The starting design is a nanobody (VHH) of 121 residues, modelled against a mostly helical surface of a phage head-tail connector protein. All structures here are computational predictions, and each effect is calculated at the interface rather than measured.

Target sequence: MDMIELFKASVPEENSEELIMQYLDTAQSIILAHRFPFGTDRTEVEPQYKGLQLRIAIDLYNKRGAEGEKAHSENGVSRTYESSWVSQQLLDEIVPKAEVL

Starting nanobody: QVQLQESGGGLVQAGGSLRLSCAASRSLDGLLTMNWYRQPPGMQRELVATIDFDGNIDYADSVKGRFTISRDRARNTVYLQMNSLKPEDTGVYYCNADLAVPGVPGPVDYWGQGTQVTVSS

Predicted structure:
């Protein structure tokens, strides 16, 4: 079973694997940025963060419908806005780490 | 609903070994990670080892080279082999499973009751 199948188990109404992958990739980027604030060569989250990746991806997916209704008025702040749409409780699970690789 | 039950804890002298087991009450369909945490006396619970759904493994720095996590899918069990034990390894060891459960929005964490490990000097 892969992450797309795990996402579909939680969100059975979404059939677009391309869209699912976009949310999973976004969640991964958010985790890596918070985990390694000084940068990293990693392209995947550590095993311990795979559950959080799925949680963040689902959180973003669920809030996207509300964002879609507001998007025309908030175009200039979308980068900052995406980060602020993730529940702080989920972001608080990420323990910052310095990595020299 | 999934129930997790740890076993294999006990008292051991420094340099000794213990093997912890965590048995799940049923098959873990939708598993994301199986984890071992520990809570030293008077301290916060800390992650010790993780095995994800692909079998990728990660360890806390303090246990690398001494502890080994493994999974028996047929028995729905995860193990923690603890070698070269130190007094600093003393604590309650908890099993944790994180699952994507059909019909539940978002993954669900399941926790065992814990098993005491005491390492005497």
């Amino acid at each position: 079973m892969d992450m797309i199948e795990l996402f579909k188990a939680s969100v059975p109404e979404e059939n677009s694997e391309e869209l699912i992958m976009q949310y999973l990739d976004t969640a991964q980027s958010i985790i890596l940025a918070h985990r390694f604030p000084f940068g990293t060569d990693r392209t995947e989250v550590e095993p311990q963060y795979k559950g959080l990746q799925l949680r963040i991806a689902i959180d973003l997916y669920n809030k996207r419908g509300a964002e879609g209704e507001k998007a025309h008025s908030e175009n200039g702040v979308s980068r900052t806005y995406e980060s602020s749409w993730v529940s702080q409780q989920l972001l608080d699970e990420i323990v910052p780490k310095a990595e020299v690789l | 609903q999934v129930q997790l039950q740890e076993s294999g804890g006990g008292l051991v002298q420094a340099g000794g070994s213990l093997r912890l087991s965590c048995a799940a009450s049923r098959s873990l369909d939708g598993l994301l990670t199986m984890n071992w945490y520990r809570q030293p006396p008077g301290m916060q619970r800390e992650l010790v080892a993780t095995i994800d759904f692909d079998g990728n493994i990660d360890y806390a720095d303090s246990v690398k080279g001494r502890f080994t996590i493994s999974r028996d899918r047929a028995r729905n069990t995860v193990y923690l082999q603890m070698n070269s034990l130190k007094p600093e390894d003393t604590g309650v060891y908890y099993c944790n499973a994180d699952l994507a459960v059909p019909g539940v929005p978002g993954p669900v964490d399941y926790w065992g009751q814990g098993t005491q490990v005491t390492v005497s000097s």

Numbering runs sequentially along each chain and follows no antibody scheme. The binder's L32 (CDR1), F53 (CDR2) and A100 (CDR3) gather around target L6. Binder T50, D52, N56 and D58 in CDR2 lie against target P47, and framework L47 meets target Q48. Salt bridges join binder D52 to target K50, and binder D98 and D109 to target R55. Each design is compared with the reference, the best design so far, which at first is this nanobody.

The first design, L31Y, replaces a CDR1 leucine that only grazes target L6. It is strongly disfavored by the calculation. No reliable pose emerges, and so slight a contact does not explain the loss.

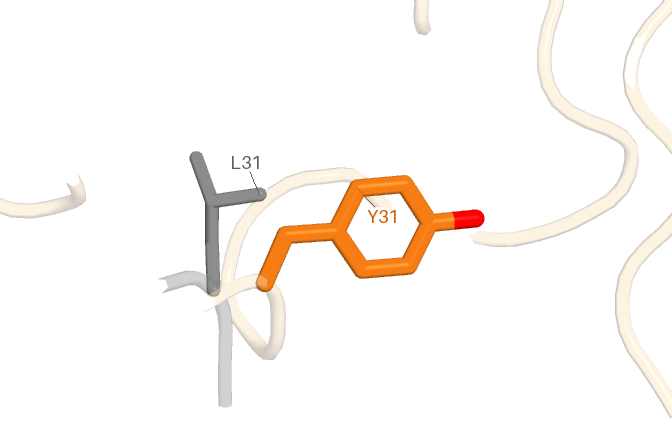
L31Y, with the old side chain gray and the new one orange; target residues, blue in the close-ups, are here too distant to be drawn. Dashes in these pictures mark polar contacts in a single prediction; the text goes by what most predictions agree on, which may be fewer bonds.

P102Y changes a CDR3 proline at the edge of target A9. Predicted affinity is much lower, and the nanobody cannot be placed with confidence. Proline restricts the backbone, so its value may lie in shaping the loop.

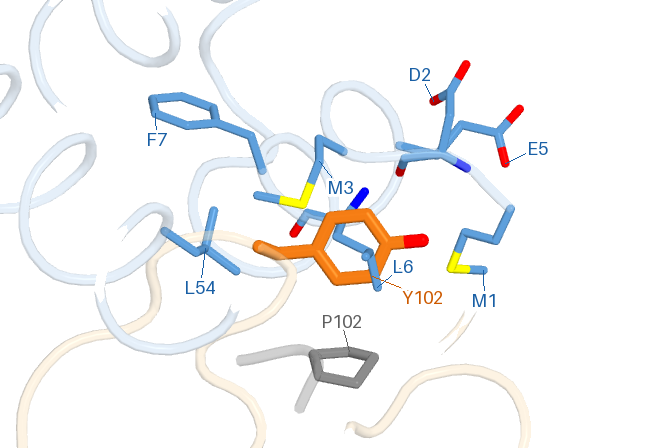
P102Y laid onto the reference pose, with target residues including M3, L6 and F7.

In CDR2, N56Y replaces an asparagine that rests on target P47. The result is a far poorer predicted binder, with no dependable pose. Aromatic rings often stack well on proline, but this site may lack room for one.

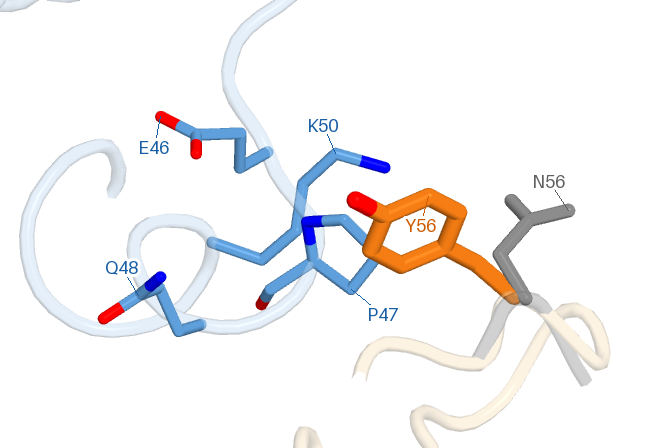
N56Y laid onto the reference pose, beside target E46, P47, Q48 and K50.

P105G removes a CDR3 proline that lightly brushes target S10. The predicted effect is negative, and the binding geometry becomes uncertain. Glycine probably frees a backbone that proline holds in shape.

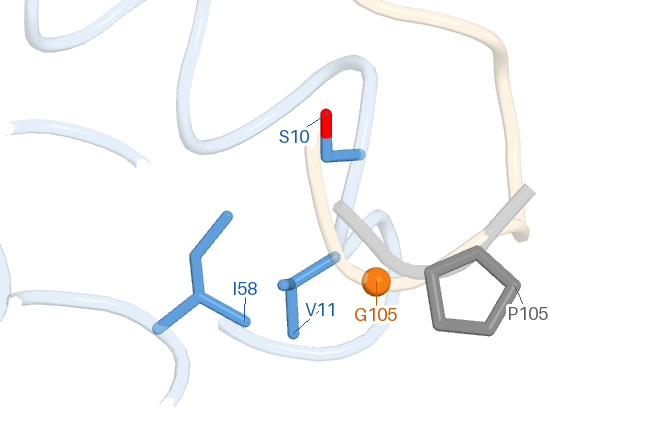
P105G with target S10, V11 and I58.

A100V enlarges the CDR3 alanine that sits against target L6. The calculation favors it, and this design becomes the reference. Valine keeps L6 and also reaches target A9 and S10, although binder N56 loses its contact with target P47. The added methyl groups plausibly fill spare space along the helix.

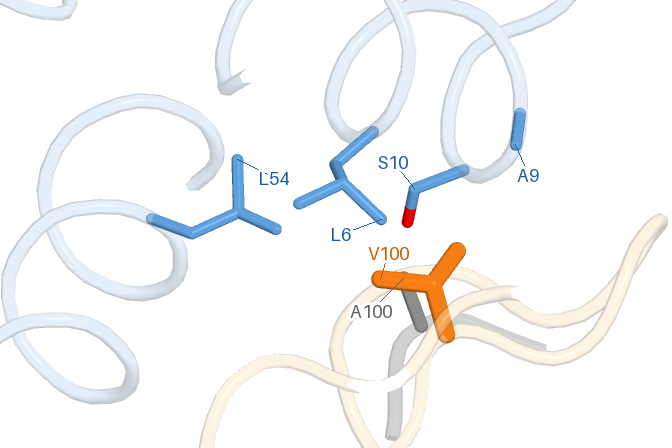
A100V with target L6, A9, S10 and L54.

With A100V carried forward, P105I puts a branched hydrophobic residue in place of the proline skimming target S10. Predicted affinity is lower. Isoleucine makes only glancing contact with target S10 and I58, and the salt bridge from binder D109 to target R55 disappears. Taken with the glycine result, this suggests that the loop depends on proline's backbone constraint.

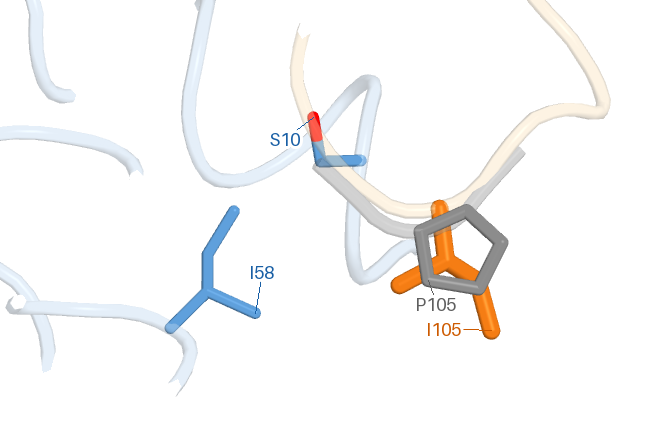
P105I with target S10 and I58.

D98W exchanges a CDR3 aspartate, paired with target R55, for tryptophan. The replacement is predicted to be deleterious. The ring does lie against R55, but that arginine loses its salt bridges to binder D98 and D109 and its hydrogen bond to the backbone of binder P107. The new packing apparently cannot repay the loss of this polar network.

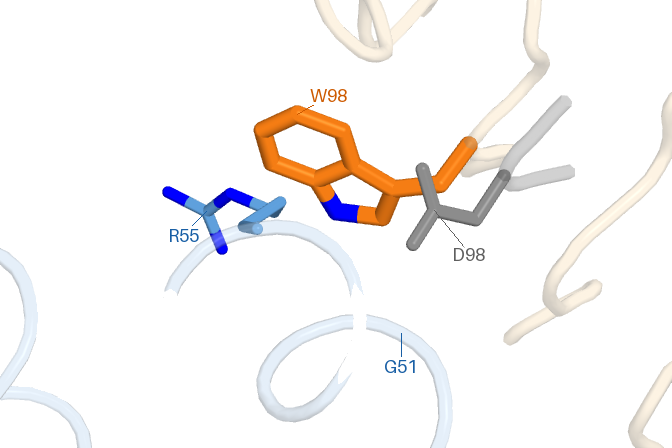
D98W with target G51 and R55.

V108I adds a single carbon to a CDR3 valine in marginal contact with target R55. The predicted effect is strongly negative. No trustworthy pose is found, and the contacts offer no explanation for so large a response to a conservative change.

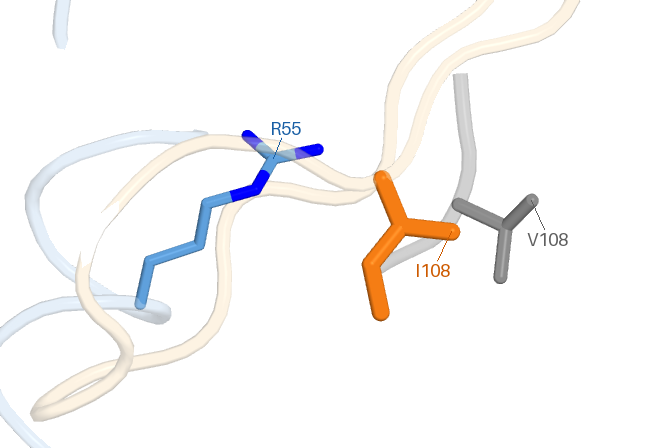
V108I laid onto the reference pose, near target R55.

V100Y puts an aromatic ring where the binder's valine meets target L6, A9 and S10. This design is a much poorer predicted binder, and its placement is unresolved. A space that accepts valine may well be too small for tyrosine.

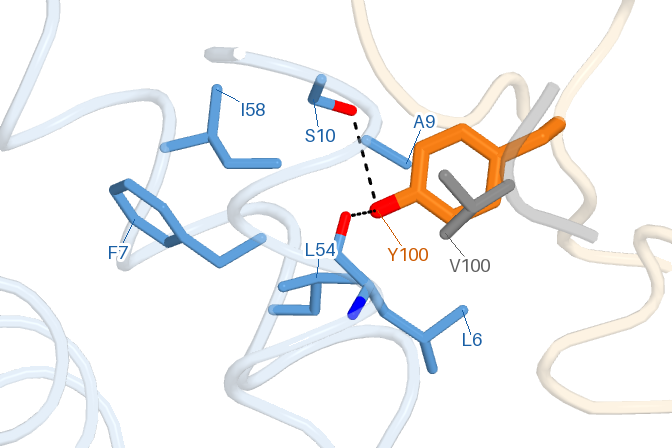
V100Y with target L6, F7, A9, S10, L54 and I58.

I57A trims a CDR2 isoleucine on the fringe of target P47. It is predicted to be neutral, so the reference stands. Alanine keeps the same faint contact, which suggests that the larger side chain adds little to the interface.

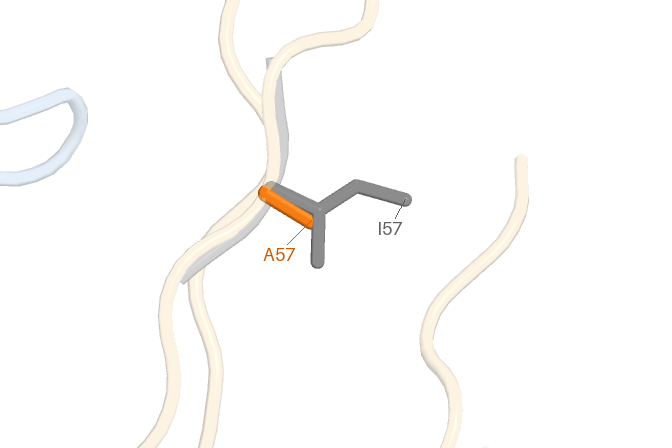
I57A, with no target residue near enough to be drawn.

V100S gives a small polar side chain to the binder position that contacts target L6, A9 and S10. The calculation strongly disfavors it and yields no convincing pose. Since alanine is tolerated, small size alone is an unlikely cause; a hydroxyl may be costly to bury here. The series points to a need for a nonpolar residue of modest size.

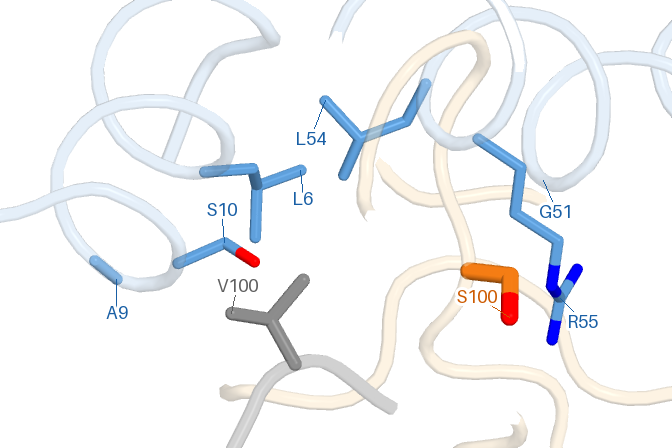
V100S laid onto the reference pose, with target residues including L6, A9 and S10.

F53Y adds a hydroxyl to the CDR2 ring lying against target D2, M3, L6 and K50. Predicted affinity is essentially unchanged, and phenylalanine stays. Tyrosine keeps the same neighbours; elsewhere binder D52 gains packing against target K50, while binder P107 loses its backbone hydrogen bond to target R55. These shifts may cancel.

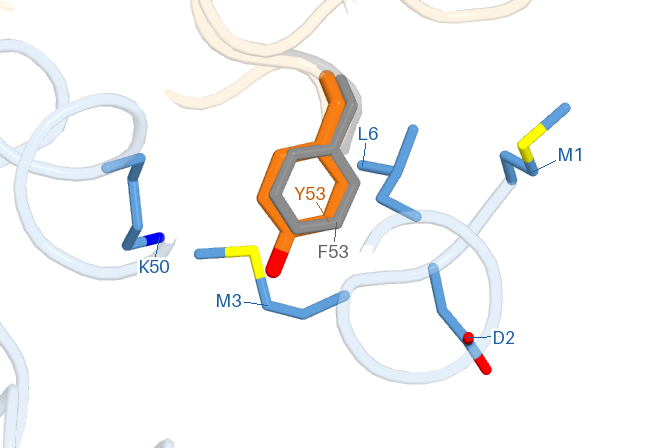
F53Y with target M1, D2, M3, L6 and K50.

G30Y places a large side chain on a CDR1 glycine that scarcely reaches target M1 and L6. This design is a better predicted binder and takes over as the reference. Tyrosine settles against target M1, L6 and A9, probably covering nonpolar surface that glycine leaves open. Compare the same residue at binder position 31: a shift of one place along the loop reverses the predicted effect.

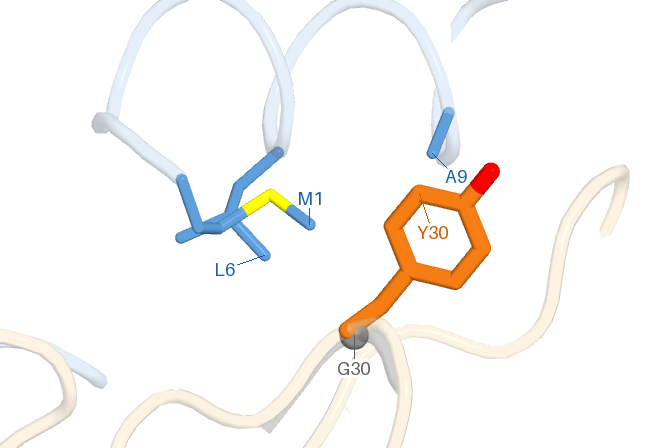
G30Y with target M1, L6 and A9.

On the G30Y+A100V background, D54R reverses the charge of a CDR2 residue just within reach of target M1. The predicted effect is negligible, and the replacement is not kept. Arginine forms a salt bridge with target E44, but the cost of desolvating and ordering a long side chain may offset it.

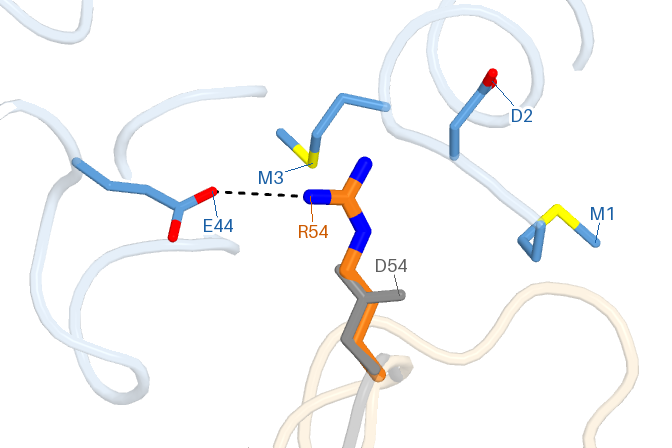
D54R with target M1, D2, M3 and E44.

L32I moves the branch point of a CDR1 side chain nestled among target M3, L6, G51 and L54. Predicted affinity is higher, and the replacement joins the reference. Isoleucine keeps target L6, G51 and L54 and trades M3 for K50, while binder V100 loses contact with target L6. As the two isomers are equal in size, the gain probably comes from shape.

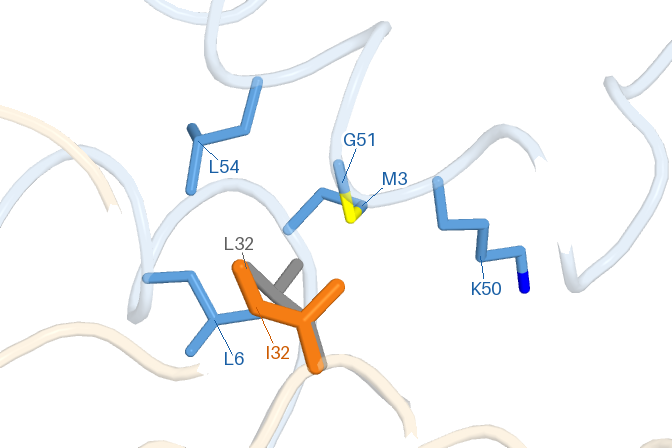
L32I with target M3, L6, K50, G51 and L54.

F53Y now appears on the G30Y+L32I+A100V background, where the phenylalanine touches target M1, D2, M3, L6 and K50. The calculation has no clear preference, so the reference is unchanged. Tyrosine retains these contacts, binder D58 gains a hydrogen bond to target Q48, and binder V100 regains target L6. Extra contacts need not improve a prediction, and in both backgrounds the ring itself seems to do the work.

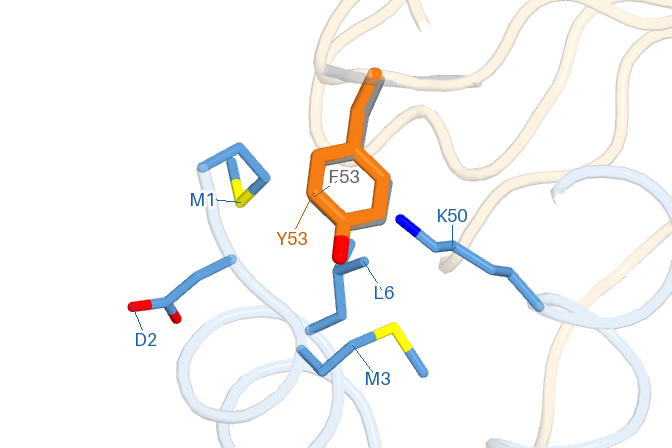
F53Y in the G30Y+L32I+A100V background, with target M1, D2, M3, L6 and K50.

The best design overall is G30Y+L32I+A100V, a far better predicted binder than the starting nanobody, with a confidently modelled interface.

Final nanobody: QVQLQESGGGLVQAGGSLRLSCAASRSLDYLITMNWYRQPPGMQRELVATIDFDGNIDYADSVKGRFTISRDRARNTVYLQMNSLKPEDTGVYYCNADLVVPGVPGPVDYWGQGTQVTVSS

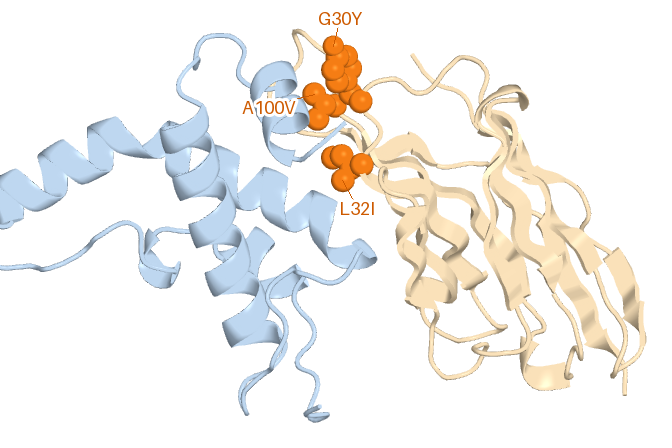
The whole final complex, with the target pale blue, the binder pale orange and the side chains of G30Y+L32I+A100V as orange spheres.

Against this target, the predictions favor well-fitted nonpolar packing around L6 and the neighbouring helical surface. On the binder, that means tyrosine at 30 over target M1, L6 and A9; isoleucine at 32 against target L6, K50, G51 and L54; and a compact valine at 100 beside target A9 and S10. Binder position 53 accepts either phenylalanine or tyrosine.

Around this patch, the favored model pairs acidic binder residues with the target's basic ones: D52 with target K50, and D98 and D109 with target R55. Binder L47, T50 and D58 cover the region of target P47 and Q48. In CDR3, the backbone of G106 hydrogen-bonds to target S10, and P107 rests on target L54 and R55.

The predictions argue against a bulky or polar residue at binder position 100, against trading the charge at 98 for an aromatic ring, and against tyrosine at 31 or 56. They also favor leaving binder P102, P105 and V108 in place, even though these residues hardly meet the target.